The starting design was a nanobody directed at peptidyl-tRNA hydrolase from Nosematidae, and it sat against the target's helices and strands using all three of its CDR loops. Every structure and binding effect described here was computed and would need experimental confirmation.

Target sequence: MKIVQYVFLRNDLKKFSKGALVAQACHSCVKAIEKFKNNVDTINYLKQIDDMHKVVLKIKQQDISDICEYFENNKIDYVTWVEQPENMITALSTRPYTEDTLHEHIEFIKKYKLF

Starting nanobody: QVQLVETGGGLVQAGGSLRLSCAASGSTLIVYAMGWFRQAPGKEREFVATIGISGRSTYYADSVKGRFTISRDNGKNMVYLQMHSLKPEDTAIYYCAADTVGNARDQELYDYWGQGTQVTVSS

Modelled complex:
């Protein structure tokens, strides 16, 4: 069964180089794995490490609150990455999820375009 | 990075009210989920309430629903727990907690904690 991690990466960070921006997505992915390391989907995701799947979506600062609220209201586990010294959210990542678990939420996620 | 300090605890009669405050410093609260937890003597720490990173989603333990309200004031960098209809079983040390994790109802998901404030409810 396919297990996917969704990443929401800001596309409105003018000061970030391509490498710095990619690092933000990496930070959030690793944080999500660590915070939810005892979840069975995370464990299975890492057991299938050569087949791991991620989806990276474009967001802007104004999208963050809506995404957080939606995930909170629907009990979808996620993290944000807060970049220092700017003290701003640069990326959000779900924990790994089986596709079946997120089936009901795909219409919401598809509001955001692929990065 | 964020430091949390709770205030507002004390002794109150059953049926009374208290408002707990959690002051944050070292970072702004706007990027954090905030939670209240409590620990009675001889018991494990338990979840009380959380307000999510969005600032609009709140969640409560069943034992406090309808009696407790969590809120935040990002301008003052404060989180509050308004407690009404207090019962002796609400007697505990109350802790404020913060993290950048959504759905943070499990105490293991929080890295930043205050030192706690005592609430004692007498009959």
């Amino acid at each position: 069964m396919k297990i996917v991690q969704y990443v929401f990466l800001r596309n409105d960070l003018k000061k970030f180089s391509k490498g710095a921006l990619v690092a933000q997505a990496c930070h959030s992915c690793v944080k999500a794995i660590e915070k939810f390391k005892n979840n069975v989907d995370t464990i299975n995701y890492l057991k299938q490490i050569d087949d791991m799947h991620k989806v990276v979506l474009k967001i802007k600062q104004q999208d963050i609150s809506d995404i957080c609220e939606y995930f909170e209201n629907n009990k979808i586990d996620y993290v944000t990455w807060v970049e220092q010294p700017e003290n701003m959210i640069t990326a959000l990542s779900t924990r790994p999820y089986t596709e079946d678990t997120l089936h009901e939420h795909i219409e919401f996620i598809k509001k955001y375009k692929l990065f | 990075q964020v430091q949390l300090v709770e205030t507002g605890g004390g002794l109150v009669q059953a049926g009374g009210s208290l408002r707990l405050s959690c002051a944050a410093s070292g970072s702004t609260l706007i990027v954090y989920a905030m939670g209240w937890f409590r620990q009675a003597p001889g018991k494990e720490r338990e979840f009380v309430a959380t307000i999510g990173i969005s600032g609009r989603s709140t969640y409560y333990a069943d034992s406090v629903k309808g009696r407790f309200t969590i809120s935040r004031d990002n301008g003052k960098n404060m989180v509050y727990l308004q407690m009404h209809s207090l019962k002796p079983e609400d007697t505990a040390i109350y802790y404020c907690a913060a993290d950048t994790v959504g759905n943070a109802r499990d105490q293991e998901l929080y890295d930043y904690w205050g030192q706690g404030t005592q609430v004692t409810v007498s009959s």

Residues are numbered sequentially along each chain, without an antibody numbering scheme. In CDR3, binder T100 and G102 paired backbone to backbone with the target strand at T80 and Y78, while binder D99 and D111 formed salt bridges with the target's K35. CDR2 lay along the target helix bearing C68, E69 and E72. CDR1 reached the target's V82, N87 and I89.

## Mutant 1: N103W

The N103W mutant was predicted to bind the target more avidly than the starting design. In CDR3, the asparagine had rested against the target's K75 and hydrogen-bonded to the backbone of I76. Tryptophan kept both interactions and also packed against the target's E72 and Y78. Its broad ring probably covered enough surface to outweigh losses elsewhere, including the hydrogen bond from binder T28 to target N87. This mutant became the current lead.

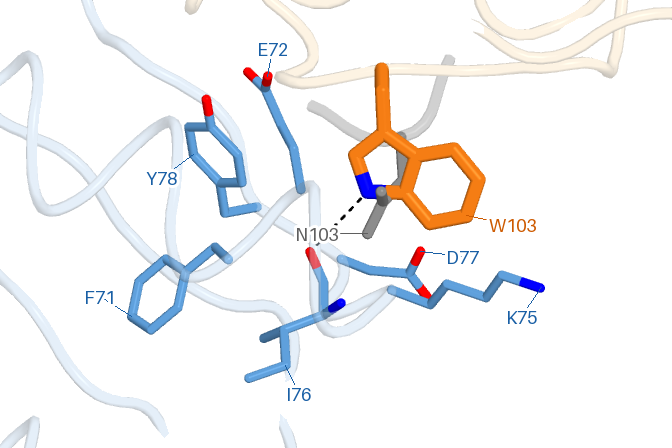
N103W beside target E72, K75, I76 and Y78, with the old side chain gray, the new one orange and the target's residues blue. Only one of the repeated predictions is pictured each time, with dashes for its possible hydrogen bonds; the discussion ignores those that don't recur across predictions.

## Mutant 2: V31L+E108S

For the V31L+E108S variant, the predicted strength of binding grew. Leucine in CDR1 retained the valine's packing against the target's V82 and I89 and extended it to N87. Position 108 in CDR3 had no lasting contact as either residue. The longer hydrophobic side chain was the more evident explanation, but neither substitution was tested alone. Both were carried forward with N103W as the current lead.

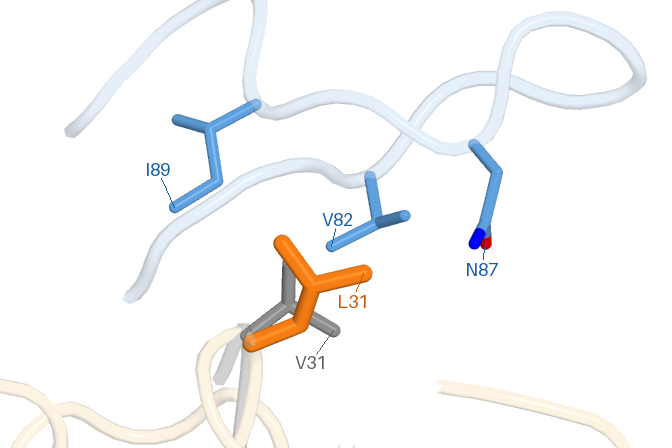
V31L with target V82, N87 and I89.

## Mutant 3: S54G+W103L

The S54G+W103L variant's computed affinity decreased sharply. In CDR2, S54 had packed against the target's C68 and E69 and hydrogen-bonded to E72 through both side chain and backbone. Glycine kept only the backbone bond. Leucine at 103 still touched the target's E72 but lost K75, I76 and Y78. Either loss could have contributed, and the current lead was retained.

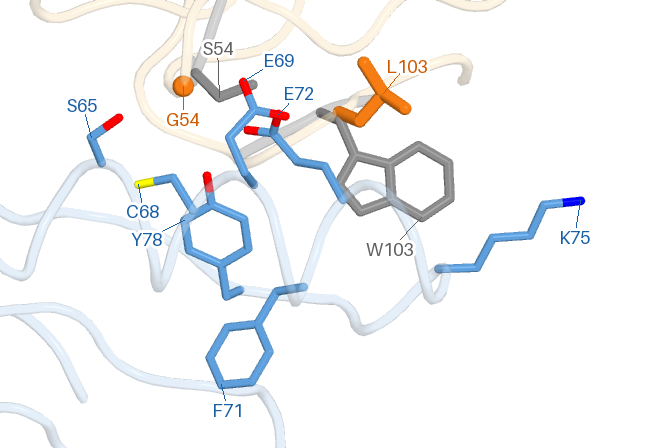
S54G+W103L with target C68, E69, E72, K75 and Y78.

## Mutant 4: G52K

G52K was likely, relative to the current lead, to be highly detrimental to binding. The CDR2 glycine had only grazed the target's E72. Lysine packed against it but formed no salt bridge, and binder I53, S54 and R56 lost packing on target T80, C68 and E69, respectively. The long side chain probably crowded the loop away from its seat. It was not kept.

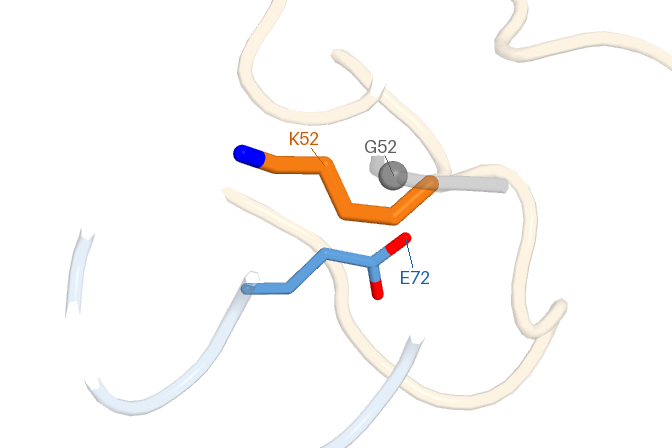
G52K beside target E72.

## Mutant 5: G102N

Applied to this binder, G102N was predicted to be very harmful to binding, and it was dropped. Asparagine preserved the glycine's backbone pairing with target Y78, and added packing on E72 and Y78 and a hydrogen bond to the I76 backbone. However, binder T100 lost a hydrogen bond to target T80, and binder W103 lost its packing on E72. The added contacts seem to have come at the expense of the surrounding loop's fit.

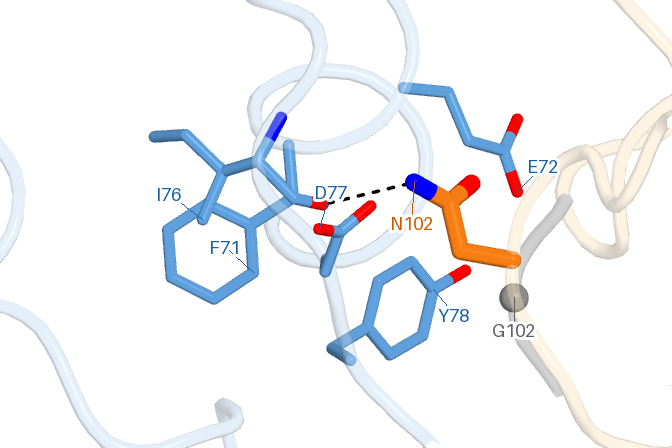
G102N with target E72, I76 and Y78.

## Mutant 6: S54D+L109H

The S54D+L109H mutant was expected to bind far less avidly than the current lead, which stayed in place. In CDR3, L109 had packed against the target's K35 and F36, with a backbone hydrogen bond to K35. Neither new residue held a stable contact, and the binder shifted its pose. Aspartate may have been repelled by the target's E69 and E72, while histidine may have suited the F36 surface less well than leucine.

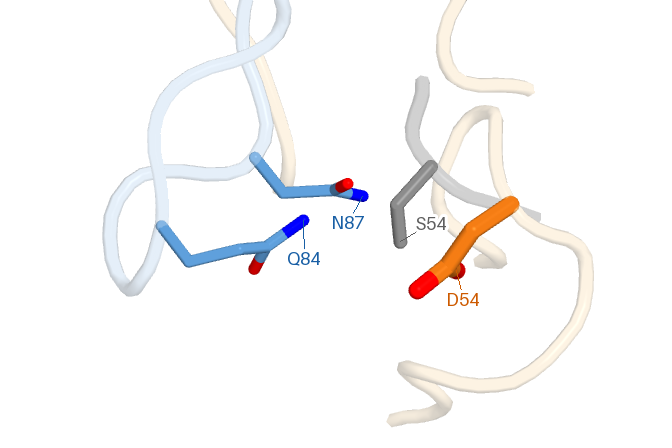
S54D with target Q84 and N87, the earlier binder laid onto the mutant's pose.

## Mutant 7: Y59P

For the Y59P variant, the modelled strength of binding shrank, and it was set aside. In the current lead, this CDR2 tyrosine hydrogen-bonded to the backbone of target E72 and lay against K75. Proline did neither, and binder S57 also lost its hydrogen bonds to target E72 and N73. Proline lacks the tyrosine's reach and hydroxyl, and may also have strained the local backbone.

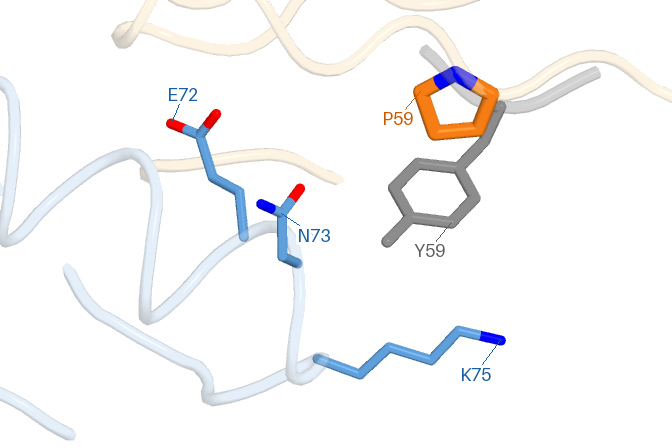
Y59P with target E72, N73 and K75.

## Mutant 8: S27H+S54G

The S27H+S54G variant's predicted affinity fell steeply. In CDR1, position 27 exchanged a glancing contact with target N87 for an equally faint one with Q84. Glycine at 54 lost the serine's hold on the target's C68, E69 and E72. That loss was the likelier cause, although the pair did not isolate it. Neither substitution was retained.

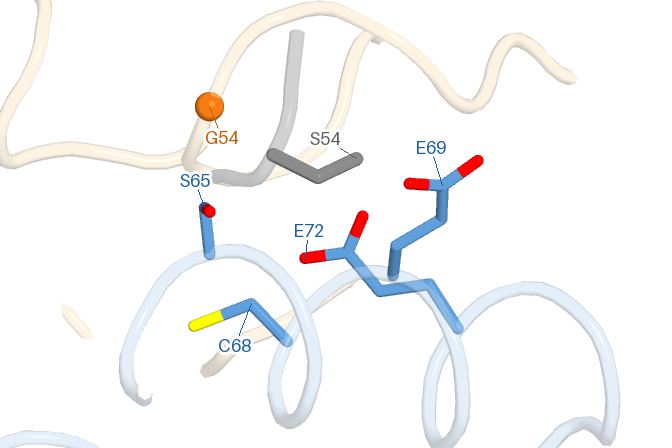
S54G with target C68, E69 and E72.

## Mutant 9: R56L+L109F

R56L+L109F was likely to be detrimental to binding relative to the current lead, and was not adopted. Leucine at 56 in CDR2 still packed against the target's E69 but could not reproduce the arginine's salt bridge. Phenylalanine at 109 kept the leucine's contacts with target K35 and F36. The missing charge pair was a plausible cause, though the larger ring may also have disturbed CDR3, where T100 and W103 lost contacts.

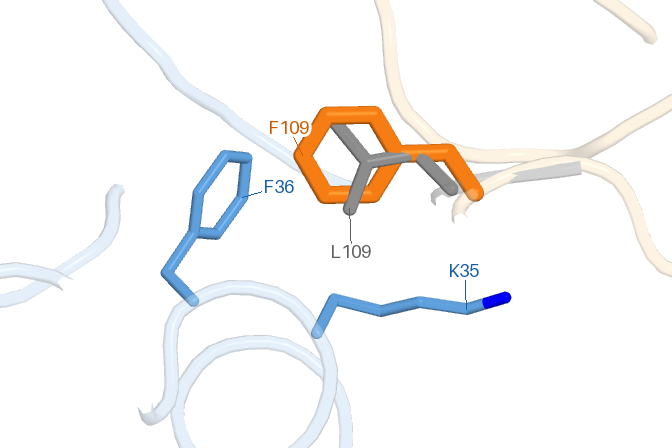
L109F with target K35 and F36.

## Mutant 10: I53Y+Y59N

In this binder, I53Y+Y59N was predicted to weaken binding greatly. Tyrosine at 53 added packing on the target's C68 and Y78 and a hydrogen bond to T80, but gave up the isoleucine's backbone bond to E72. Its neighbor S54 lost packing too, suggesting that the ring displaced CDR2. Asparagine at 59 lost the bond to the target's E72 backbone and scarcely reached K75. The current lead was unchanged.

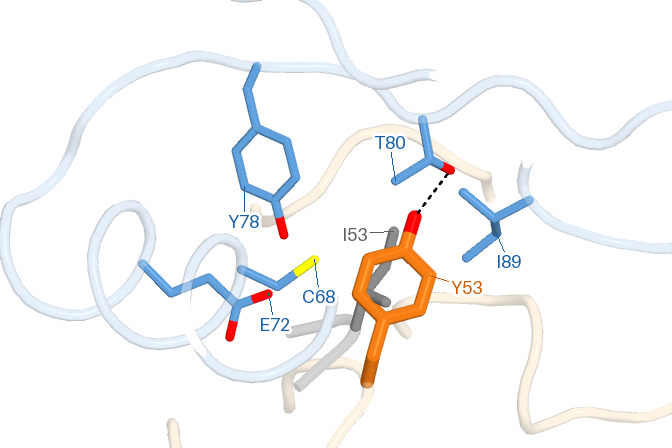
I53Y with target C68, E72, Y78 and T80.

## Mutant 11: Y59R

The Y59R mutant was predicted to bind less avidly than the current lead and was discarded. Arginine preserved the packing against target K75 but lost the hydrogen bond to the E72 backbone, and it put a positive charge near the lysine. Together with Y59P, this suggested that the tyrosine's hydrogen bond mattered as well as its reach.

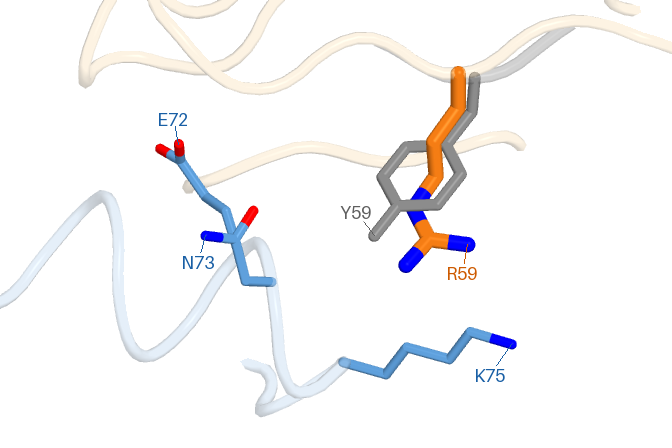
Y59R with target E72, N73 and K75.

## Mutant 12: G102I

For the G102I variant, the computed strength of binding dropped greatly, and it was not pursued. Glycine had paired with the backbone of target Y78, but the mutant could not be placed reliably on the target, so there were no new contacts to interpret. A branched side chain may have been too bulky for such a close approach to the strand.

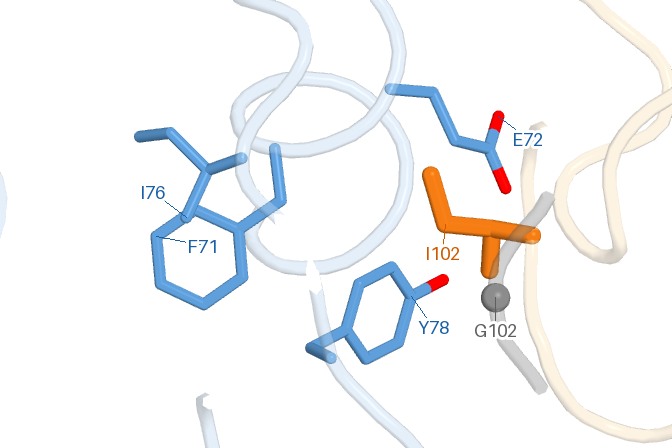
G102I with target F71, E72, I76 and Y78.

## Mutant 13: S54G

The S54G variant's expected affinity decreased markedly, leaving the current lead in place. Glycine held none of the serine's contacts with target C68, E69 and E72, and binder S57 also lost its hydrogen bond to E72. This substitution alone thus sufficed for a large predicted loss, probably because the serine anchored CDR2 to the helix.

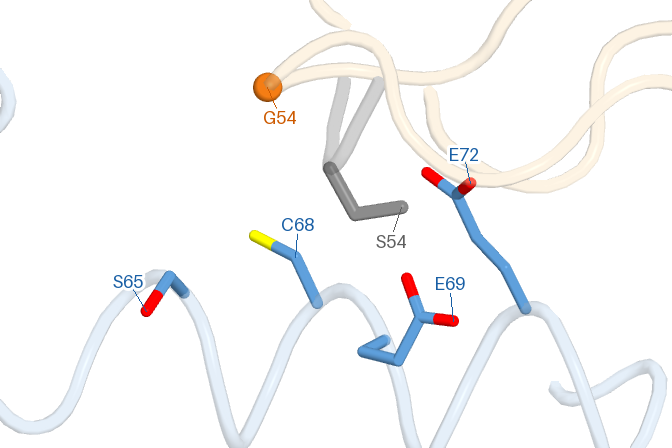
S54G with target S65, C68, E69 and E72.

## Mutant 14: S54H+R56Y

S54H+R56Y was likely, compared with the current lead, to be strongly detrimental to binding. Histidine at 54 packed only against the target's C68, without the serine's hydrogen bonds to E72. Tyrosine at 56 lay against target E69, but the salt bridge was gone. The rings apparently could not compensate for the polar interactions they replaced, and neither was kept.

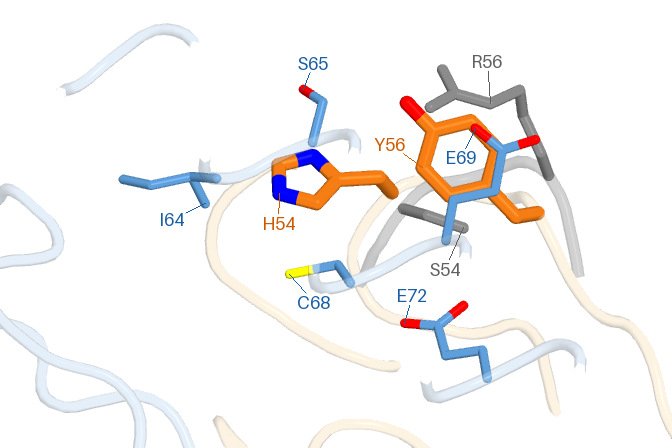
S54H+R56Y with target C68, E69 and E72.

## Mutant 15: G102A+D111N

Applied to this binder, G102A+D111N was predicted to impair binding severely, and it was left behind. Alanine kept the backbone pairing with target Y78 and packed against that residue, but binder W103 lost its contacts with target I76 and Y78. Neutral asparagine at 111 gave up the salt bridge to target K35. Even a methyl group may have crowded CDR3, though its effect could not be separated from the lost charge.

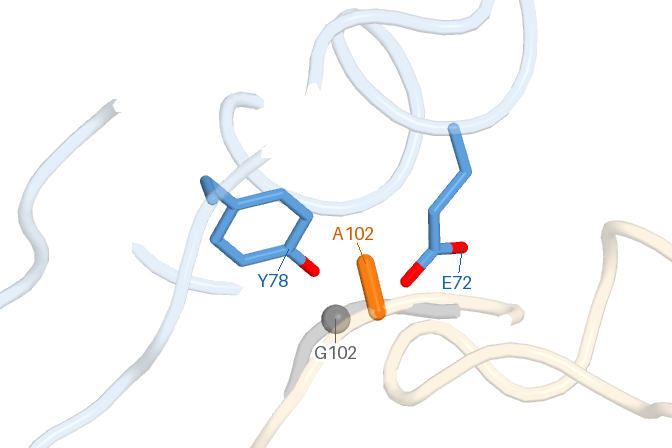
G102A with target E72 and Y78.

## Mutant 16: S27N+S54A

The S27N+S54A mutant was expected to bind much less avidly than the current lead and did not replace it. Asparagine at 27 gained a hydrogen bond to target N87. Alanine at 54 kept the packing on target C68 and E69 and the backbone bond to E72, but lacked the serine's side-chain bond. Binder S57 lost its bond to E72 as well. This pointed to the serine hydroxyl as important, although S27N could have contributed.

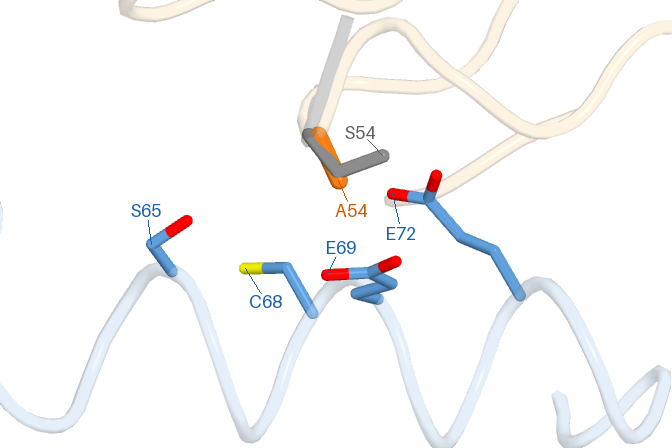
S54A with target C68, E69 and E72.

## Mutant 17: G52E+D99L

For the G52E+D99L variant, the predicted strength of binding shrank drastically, and it was abandoned. No dependable pose emerged, so any explanation was tentative. Glutamate at 52 would have brought bulk and like charge toward the target's E72, while leucine at 99 could not form the aspartate's salt bridge to target K35.

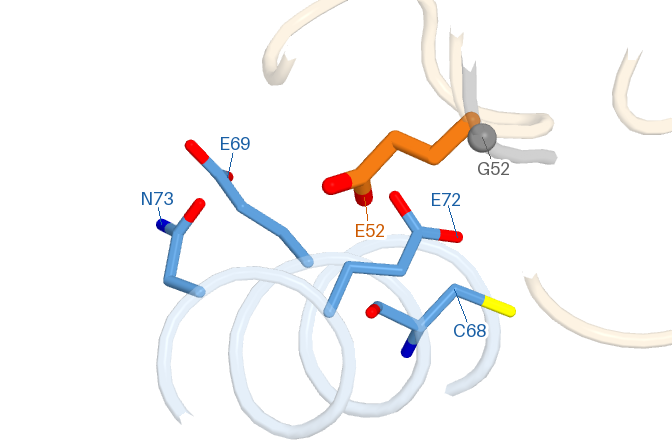
G52E with target C68, E69, E72 and N73, the variant laid onto the earlier design's pose.

## Mutant 18: S27R+D99E

The S27R+D99E variant's modelled affinity decreased greatly, and it was not carried forward. Arginine at 27 packed against target Q84, where serine had only brushed N87. Glutamate at 99 kept the negative charge yet lost the salt bridge to target K35. That interaction may have depended on the aspartate's shorter length, although the substitutions were not separated.

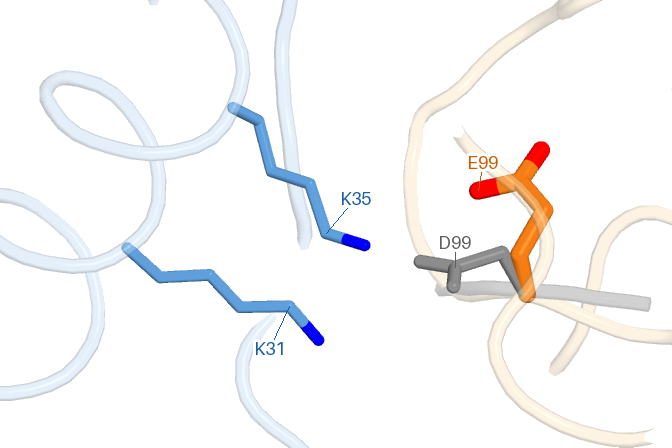
D99E with target K31 and K35.

## The final design

The best design was mutant 2, carrying V31L+N103W+E108S. It was predicted to bind far more strongly than the starting nanobody, with a confidently modelled interface.

Final sequence: QVQLVETGGGLVQAGGSLRLSCAASGSTLILYAMGWFRQAPGKEREFVATIGISGRSTYYADSVKGRFTISRDNGKNMVYLQMHSLKPEDTAIYYCAADTVGWARDQSLYDYWGQGTQVTVSS

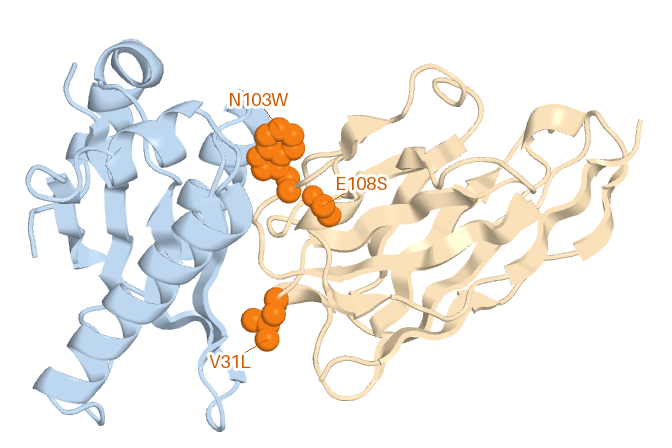
The whole final complex, with the target pale blue, the binder pale orange and the side chains that differ from the start as orange spheres.

## What the target asks of a binder

Along the target strand, the predictions favored backbone pairing by binder T100 and G102, followed by a large aromatic residue at 103 spanning target E72, K75 and Y78. Against the acidic helix, they favored a small hydroxyl side chain at binder position 54 and a tyrosine at 59, both hydrogen-bonding to target E72. The best design also kept isoleucine at 53, serine at 57 and an arginine at 56 paired with target E69.

On less direct evidence, the predictions favored aspartates at binder positions 99 and 111 for the target's K35, leucine at 109 against K35 and F36, and leucine at 31 against V82, N87 and I89.

They disfavored adding side chains to binder G52 or G102, replacing S54 or Y59, and giving up the salt bridges. Extra contacts brought no predicted benefit when they unseated neighboring residues in CDR2 or CDR3.